# Fitting a nanobody to a basic face of XerD

How does a binder grip a surface where arginine and lysine crowd around aromatic rings? Charged groups attract water, so covering them has a cost, while the rings and the long stems of those side chains offer nonpolar contact. This is the problem posed by a largely helical site on the Clostridium integrase/recombinase XerD. All structures and binding effects here are computational estimates that experiments would have to confirm.

Target sequence: MRKKLSMNKSNTMTFAMGFEEYIDNCKVRNLRSATIKRYKESINTIYKFIDSSTPLEELAKDTLDKFVINCKENLKINDVILHTYLRELKTLMYYFMRCDYIPTFKIQLTKVNKKPVETYTDG

Starting nanobody: QVKLEESGGGLVQAGGSLRLSCAASGSTSDIDSMGWFRQAPGKEREFVADIEWDDDITYYADSVKGRFTIYRDNYKNTVYLQMNSLKPEDTAVYYCNAIIMYSVGEYWGQGTQVTVSS

This is the structural model for those sequences.
Amino acid sequence: MRKKLSMNKSNTMTFAMGFEEYIDNCKVRNLRSATIKRYKESINTIYKFIDSSTPLEELAKDTLDKFVINCKENLKINDVILHTYLRELKTLMYYFMRCDYIPTFKIQLTKVNKKPVETYTDG
Amino acid sequence: QVKLEESGGGLVQAGGSLRLSCAASGSTSDIDSMGWFRQAPGKEREFVADIEWDDDITYYADSVKGRFTIYRDNYKNTVYLQMNSLKPEDTAVYYCNAIIMYSVGEYWGQGTQVTVSS
């Protein structure tokens, strides 16, 4: 059971600081350099729609939904690229939950394409 | 700790089929999603397919839609990629990927080679 001085850590840690900590963790775990490079490239696009100075405590359950809306309104990217950004953002938020930087909750990705072919799932 | 074990890669003629499998073991109670990426020589790793564990919603790269199908076995923590109508441009190392809820990131398999001869 951990005790939190909840106002202290949330007031001093931003989204960018959390991301850099995540990258350091990936390096310690020996993730491939190409994977880390892709994270660093993707985060620059994510920062266009989630300010890098955003306090981590403001990241919430609907953060991915707002990100999708902003991307669709301001970027003309295909659904595969958008899905890649969403996966990377989801992974980062789960890392923040493990570190107790944000409350634990399940993230469900909003569909970016309403009509995928789901032949096996329909059985 | 989660470990991913891929199988099913190999050599196949164009127009043929293969089925890839990826079994997750270790601390697997909180699987969020599992999927497949691929990397051809000299190219960046690219997304292929993904399946969300709770509701079985699937996502596919445009280049594989209609030819590849991702599905899973709920009881085995295993995801499958059925690859039909294979083309030489599908030649790559295929990597299994998993996102585990409340984890230190994502997990990757070591990869399995798929080679499609013309």

Residues are numbered sequentially along each chain, without an antibody numbering scheme. Every substitution is in the binder, and each trial is compared with the parent sequence, the best design up to that point.

## 1. E52D + I100V

Predicted affinity is higher, and the pair is kept. Both residues are peripheral: CDR2 position 52 trades a glancing contact with target Leu109 for one with Lys106, while CDR3 position 100 still only brushes Tyr94. The benefit may be indirect, since binder Tyr102 newly engages target Arg98 and binder Val104 reaches target Asn25.

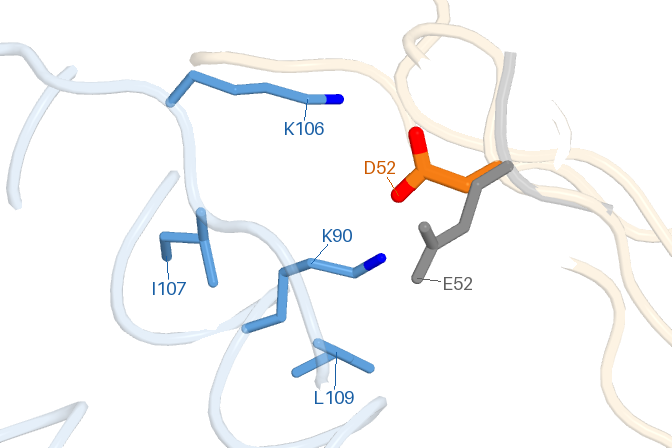
E52D near target Lys106 and Leu109, with the old side chain gray, the new one orange and target residues blue. Throughout, dashed lines are the polar contacts of just the one model drawn; the text follows the consensus of the predictions, so the two can differ.

## 2. D54S + I99V

This variant ranks far lower, and no reliable binding pose emerges. In the parent sequence, Asp54 contacts the target's Lys106 and Gln108, while CDR3's Ile99 rests against its Arg87, Lys90 and Tyr94. Losing a charge, trimming a nonpolar side chain, or both could be responsible.

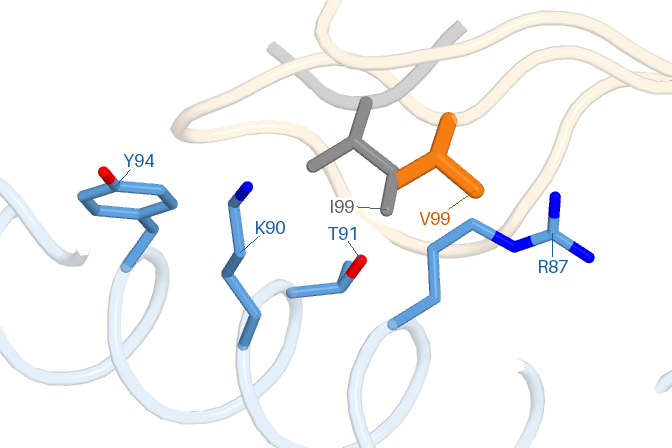
I99V beside target Arg87, Lys90 and Tyr94.

## 3. D52E + S103Q

The pair is predicted to be harmful. The longer Glu52 reaches target Leu109, and position 103 remains marginal. Elsewhere, binder Val104 and Glu106 lose contacts with target Arg98 and Arg29, respectively, suggesting that CDR3 sits less well.

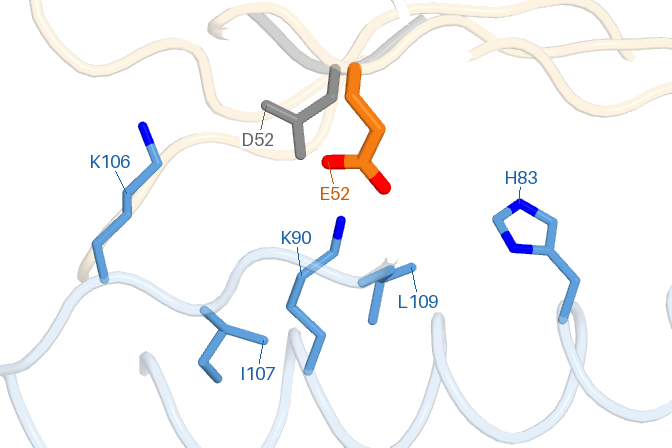
D52E near target Lys106 and Leu109.

## 4. T58S

Predicted affinity is essentially unchanged, and the parent sequence stays. Thr58 in CDR2 makes a backbone hydrogen bond to target Lys111, whereas serine has no stable contact. That bond appears dispensable.

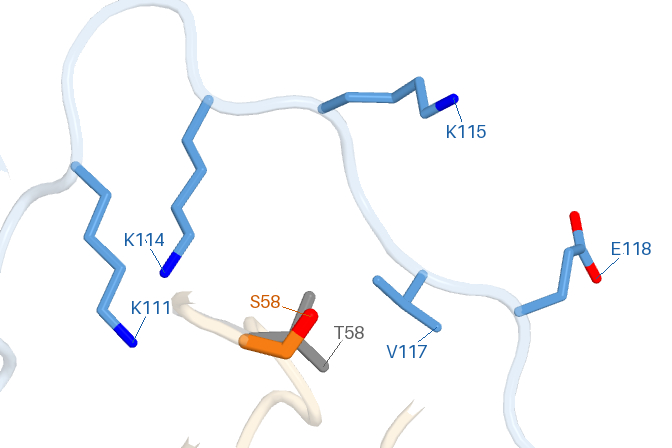
T58S near target Lys111 and Lys115.

## 5. I99T + V104Q

Predicted affinity is much lower, with no dependable pose. Threonine puts a hydroxyl into Ile99's nonpolar contact, and glutamine replaces a valine nestled against target Asn25, Cys26, Tyr95 and Arg98. Either could disturb CDR3.

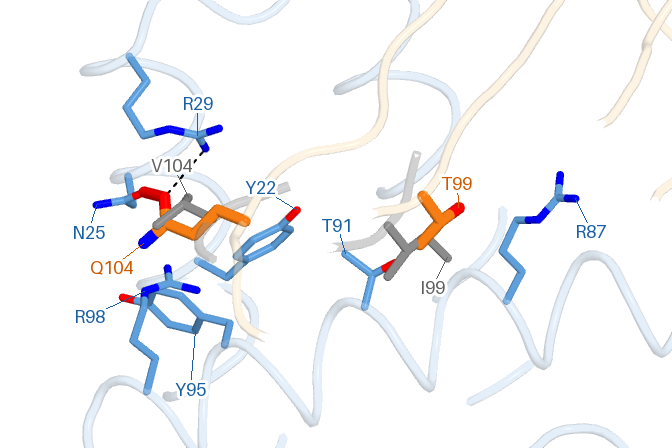
V104Q and I99T among target Asn25, Arg87, Tyr95 and Arg98.

## 6. I57S

Serine is predicted to be helpful and is carried forward. Ile57 in CDR2 leans on target Lys111, while Ser57 has no persistent partner in this model. The contacts do not explain the gain, though a small polar residue may suit this position better.

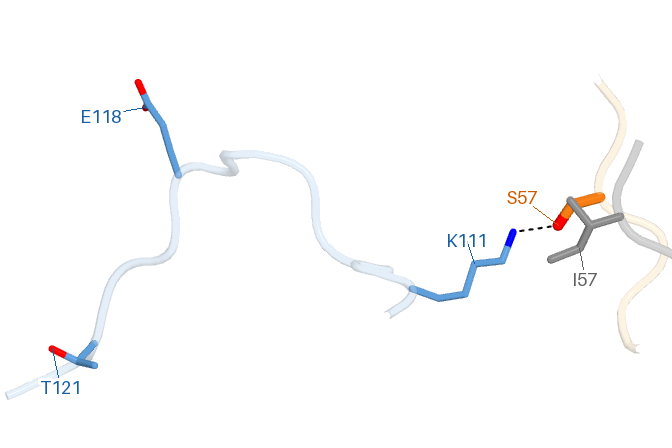
I57S near target Lys111.

## 7. S33D + D56S + V104D

The combination ranks higher and becomes the parent sequence. Where Ser33 in CDR1 had no steady partner, Asp33 forms salt bridges with target Arg87 and Lys90. Asp104 keeps valine's contacts with target Arg29 and Arg98, adding a salt bridge to Arg98 and a backbone hydrogen bond to Asn25. Position 56 makes no lasting contact before or after.

Charge pairing plausibly drives the gain, although no substitution is tested alone. In this model, binder Asp52 also hydrogen-bonds to target Gln108, and binder Ser57 to target Thr110.

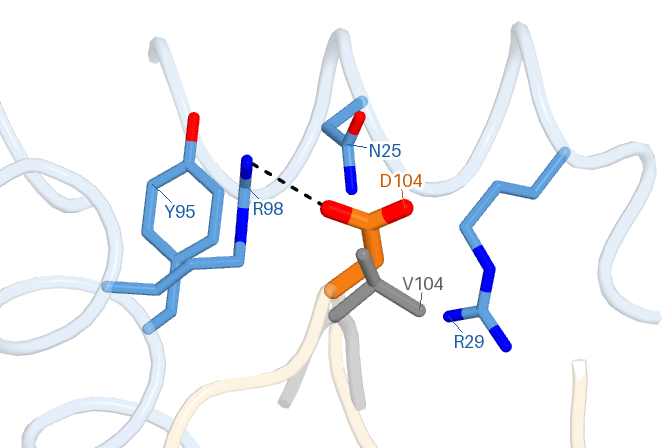
V104D beside target Asn25, Arg29 and Arg98.

## 8. Y59G + N97W + Y102W

Together these rank lower. Glycine removes CDR2's Tyr59 ring, which lies on target Val80 and His83 and whose residue hydrogen-bonds to Asp79. Trp97 replaces a hydrogen bond to target Arg87 with packing, and Trp102 shifts from target Arg98 toward Tyr94 and Thr104. Binder Asp33 also loses its bridge to Arg87. The added aromatic surface apparently cannot repay these losses.

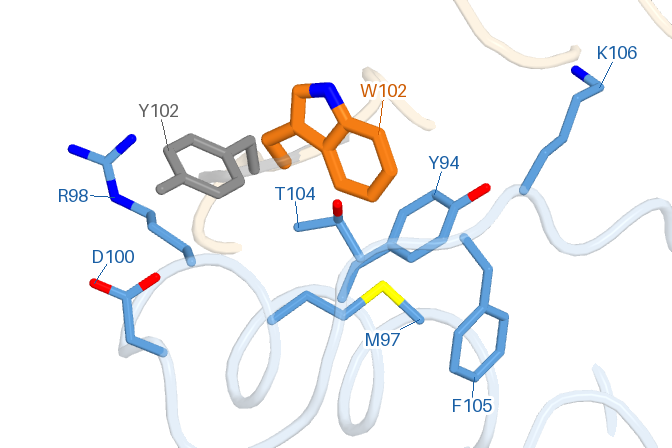
Y102W among target Tyr94, Met97, Arg98 and Thr104.

## 9. I99H

This single substitution is predicted to be very harmful, leaving no credible pose. Isoleucine fits against target Tyr94 and, presumably, the hydrocarbon stems of Arg87 and Lys90. A flat, polar imidazole probably matches neither the shape nor the chemistry. Here the damage can be assigned to position 99 itself.

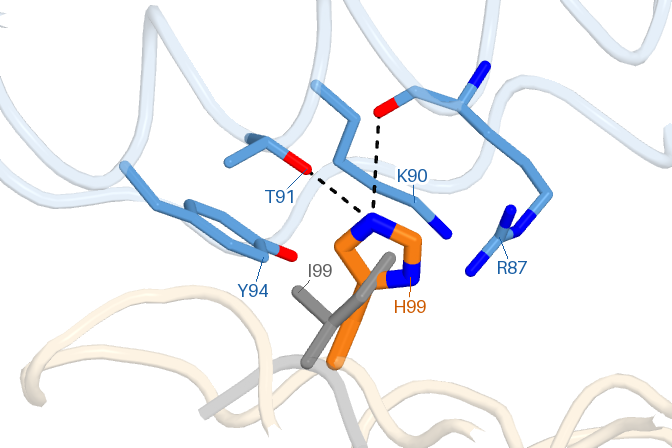
I99H beside target Arg87, Lys90 and Tyr94.

## 10. D52E + Y59L + Y102L

Predicted affinity is lower. Glu52 gives up aspartate's hydrogen bond to target Gln108 for one to the Leu109 backbone, and binder Ser57 loses its bond to target Thr110. Leu59 retains only target His83, while Leu102 still covers Met97 and Arg98. The missing polar contacts are a plausible cause.

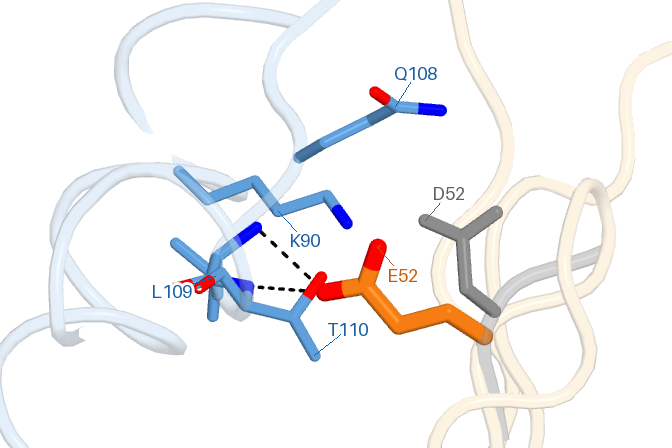
D52E beside target Gln108, Leu109 and Thr110.

## 11. S57L + Y59L + D104N

The design ranks much lower, and the nanobody docks differently. Leu57 and Leu59 now lie near target Arg98, while Asn104, lacking the charge that paired with that arginine, moves to target Leu109. These substitutions strip polar interactions from both CDR2 and CDR3, which may leave the original orientation poorly anchored.

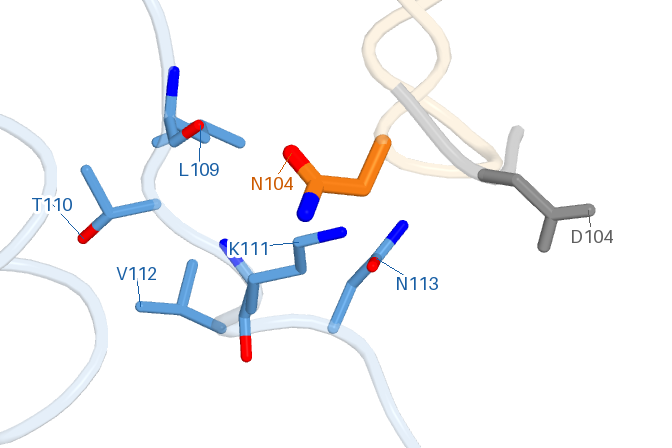
D104N near target Leu109, with the old binder laid onto the new pose.

## 12. N97L + E106L

These leucines are predicted to be strongly harmful. Asn97's hydrogen bond to target Arg87 becomes simple packing. Glu106 in CDR3 had a salt bridge to target Arg38 and hydrogen bonds to Tyr39 and Arg29, but Leu106 only rests on Arg87. Hydrocarbon seems a poor replacement where the target's polar groups need partners.

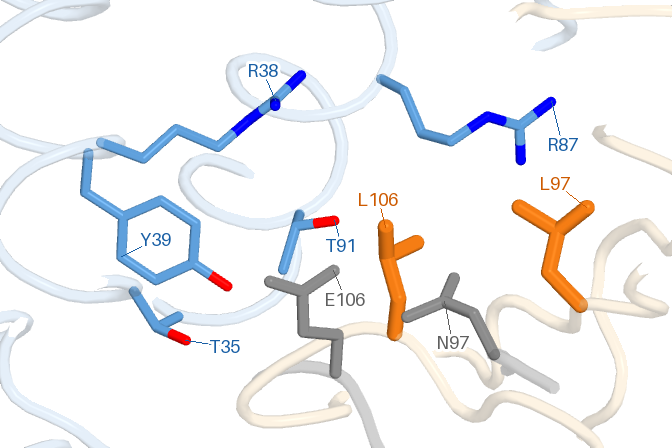
E106L and N97L among target Arg38, Tyr39 and Arg87.

## 13. D32Y + G105A

Predicted affinity is far lower, and the model finds no convincing pose. Tyrosine removes the CDR1 carboxylate that bridges target Lys90 and Lys106 and hydrogen-bonds to Tyr94. Gly105 only grazes the target, but an added methyl could also strain CDR3.

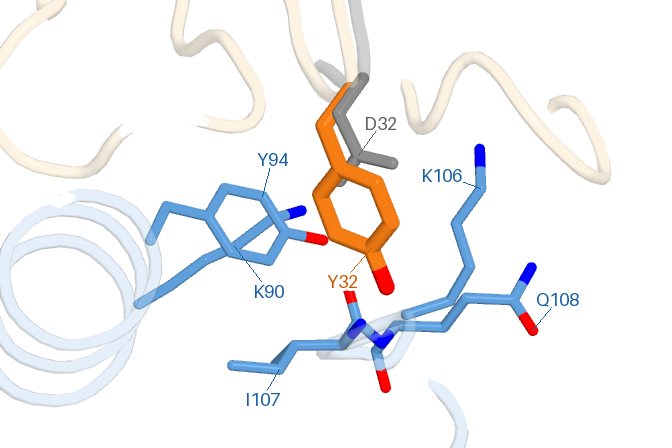
D32Y near target Lys90, Tyr94 and Lys106, with the variant laid onto the earlier design's pose.

## 14. D32M + N97D + S103M

This set ranks far below the parent sequence. Met32 still touches target Tyr94 but loses aspartate's salt bridges and hydrogen bond, and Met103 stays marginal. Binder Asp97 and Glu106 gain bridges to target Arg87 as Asp33 loses its own. Extra charge pairing there apparently does not make up for leaving the lysines without Asp32.

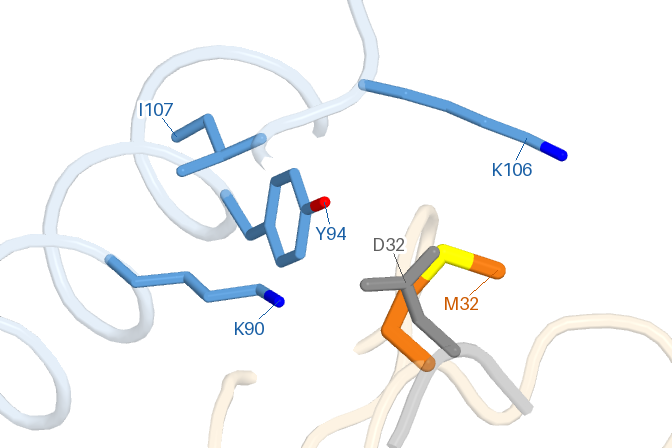
D32M beside target Lys90, Tyr94 and Lys106.

## 15. Y107F

Removing this CDR3 hydroxyl is predicted to be harmless but brings no clear gain, so tyrosine stays. Either ring merely skims target Arg29, consistent with a minor role in binding.

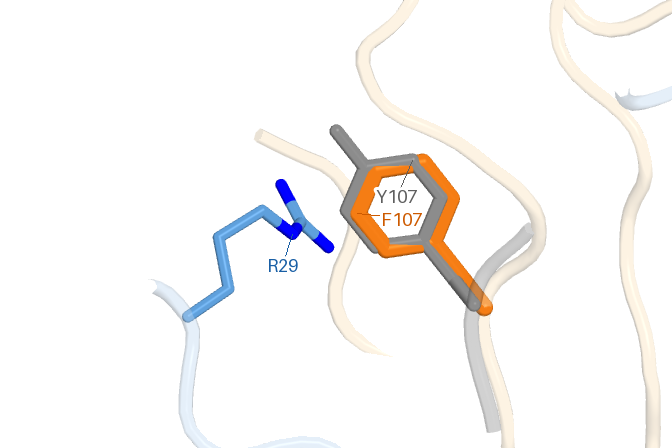
Y107F near target Arg29.

## 16. D32I + D55Y + I99D

The variant ranks much lower and has no trustworthy pose. Asp55 is only loosely near target Gln108 and Lys111, so the other substitutions are likelier causes. They invert the local chemistry, putting hydrocarbon where Asp32 pairs with lysines and a charge where Ile99 packs against target Tyr94.

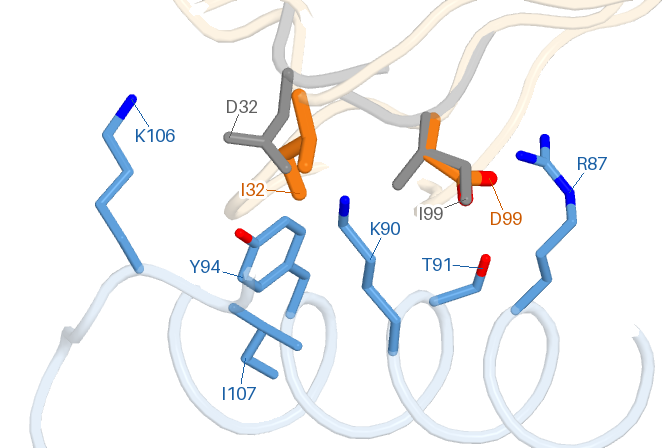
D32I and I99D near target Arg87, Lys90, Tyr94 and Lys106, with the variant laid onto the earlier design's pose.

## 17. D52E + D104P

Predicted affinity is lower with this pair. Glu52 gains a salt bridge to target Lys90 but loses the hydrogen bond to Gln108. Pro104 still touches target Arg98, without the salt bridge or the backbone bonds to Asn25 and Arg29. Proline has neither a charge nor a backbone NH, which may account for those losses.

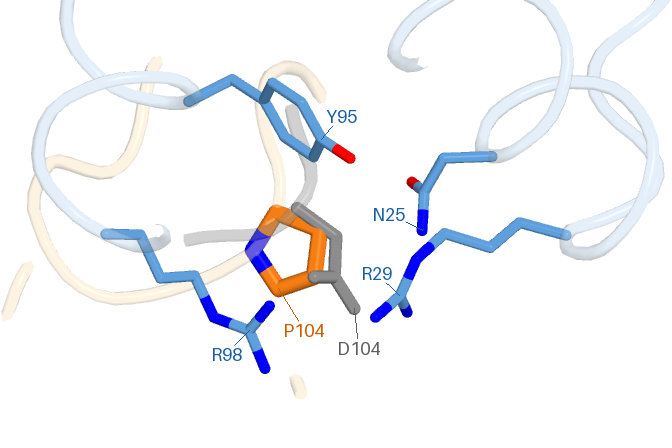
D104P beside target Asn25, Arg29 and Arg98.

## What this target wants

The best design comes from trial 7 and carries S33D + E52D + D56S + I57S + I100V + V104D. It ranks far above the starting nanobody, with a confidently predicted interface.

Final sequence: QVKLEESGGGLVQAGGSLRLSCAASGSTSDIDDMGWFRQAPGKEREFVADIDWDDSSTYYADSVKGRFTIYRDNYKNTVYLQMNSLKPEDTAVYYCNAIVMYSDGEYWGQGTQVTVSS

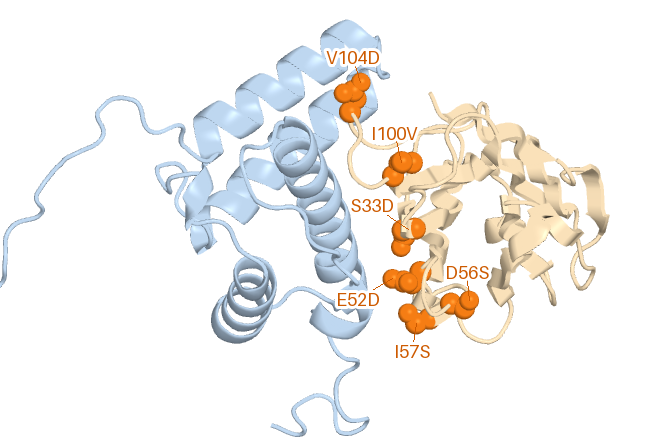
The final complex, with the target pale blue, the binder pale orange and side chains that differ from the start shown as orange spheres.

The predictions favor well-placed carboxylates around a nonpolar center. That center is binder Ile99, against target Arg87, Lys90 and Tyr94. Every variant replacing it loses a reliable pose, though only histidine is tested alone. Around it, binder Asp32 pairs with target Lys90 and Lys106, Asp33 with Arg87 and Lys90, Asp104 with Arg98, and Glu106 with Arg38.

In CDR2, the models prefer a small polar residue at 57, aspartate over glutamate at 52, and tyrosine at 59 against target Asp79, Val80 and His83. The last two preferences are inferred from combined substitutions. Binder positions 58 and 107 tolerate conservative changes.

The predictions argue against altering Ile99, replacing the paired carboxylates with uncharged side chains, or trading hydrogen bonds for hydrophobic bulk.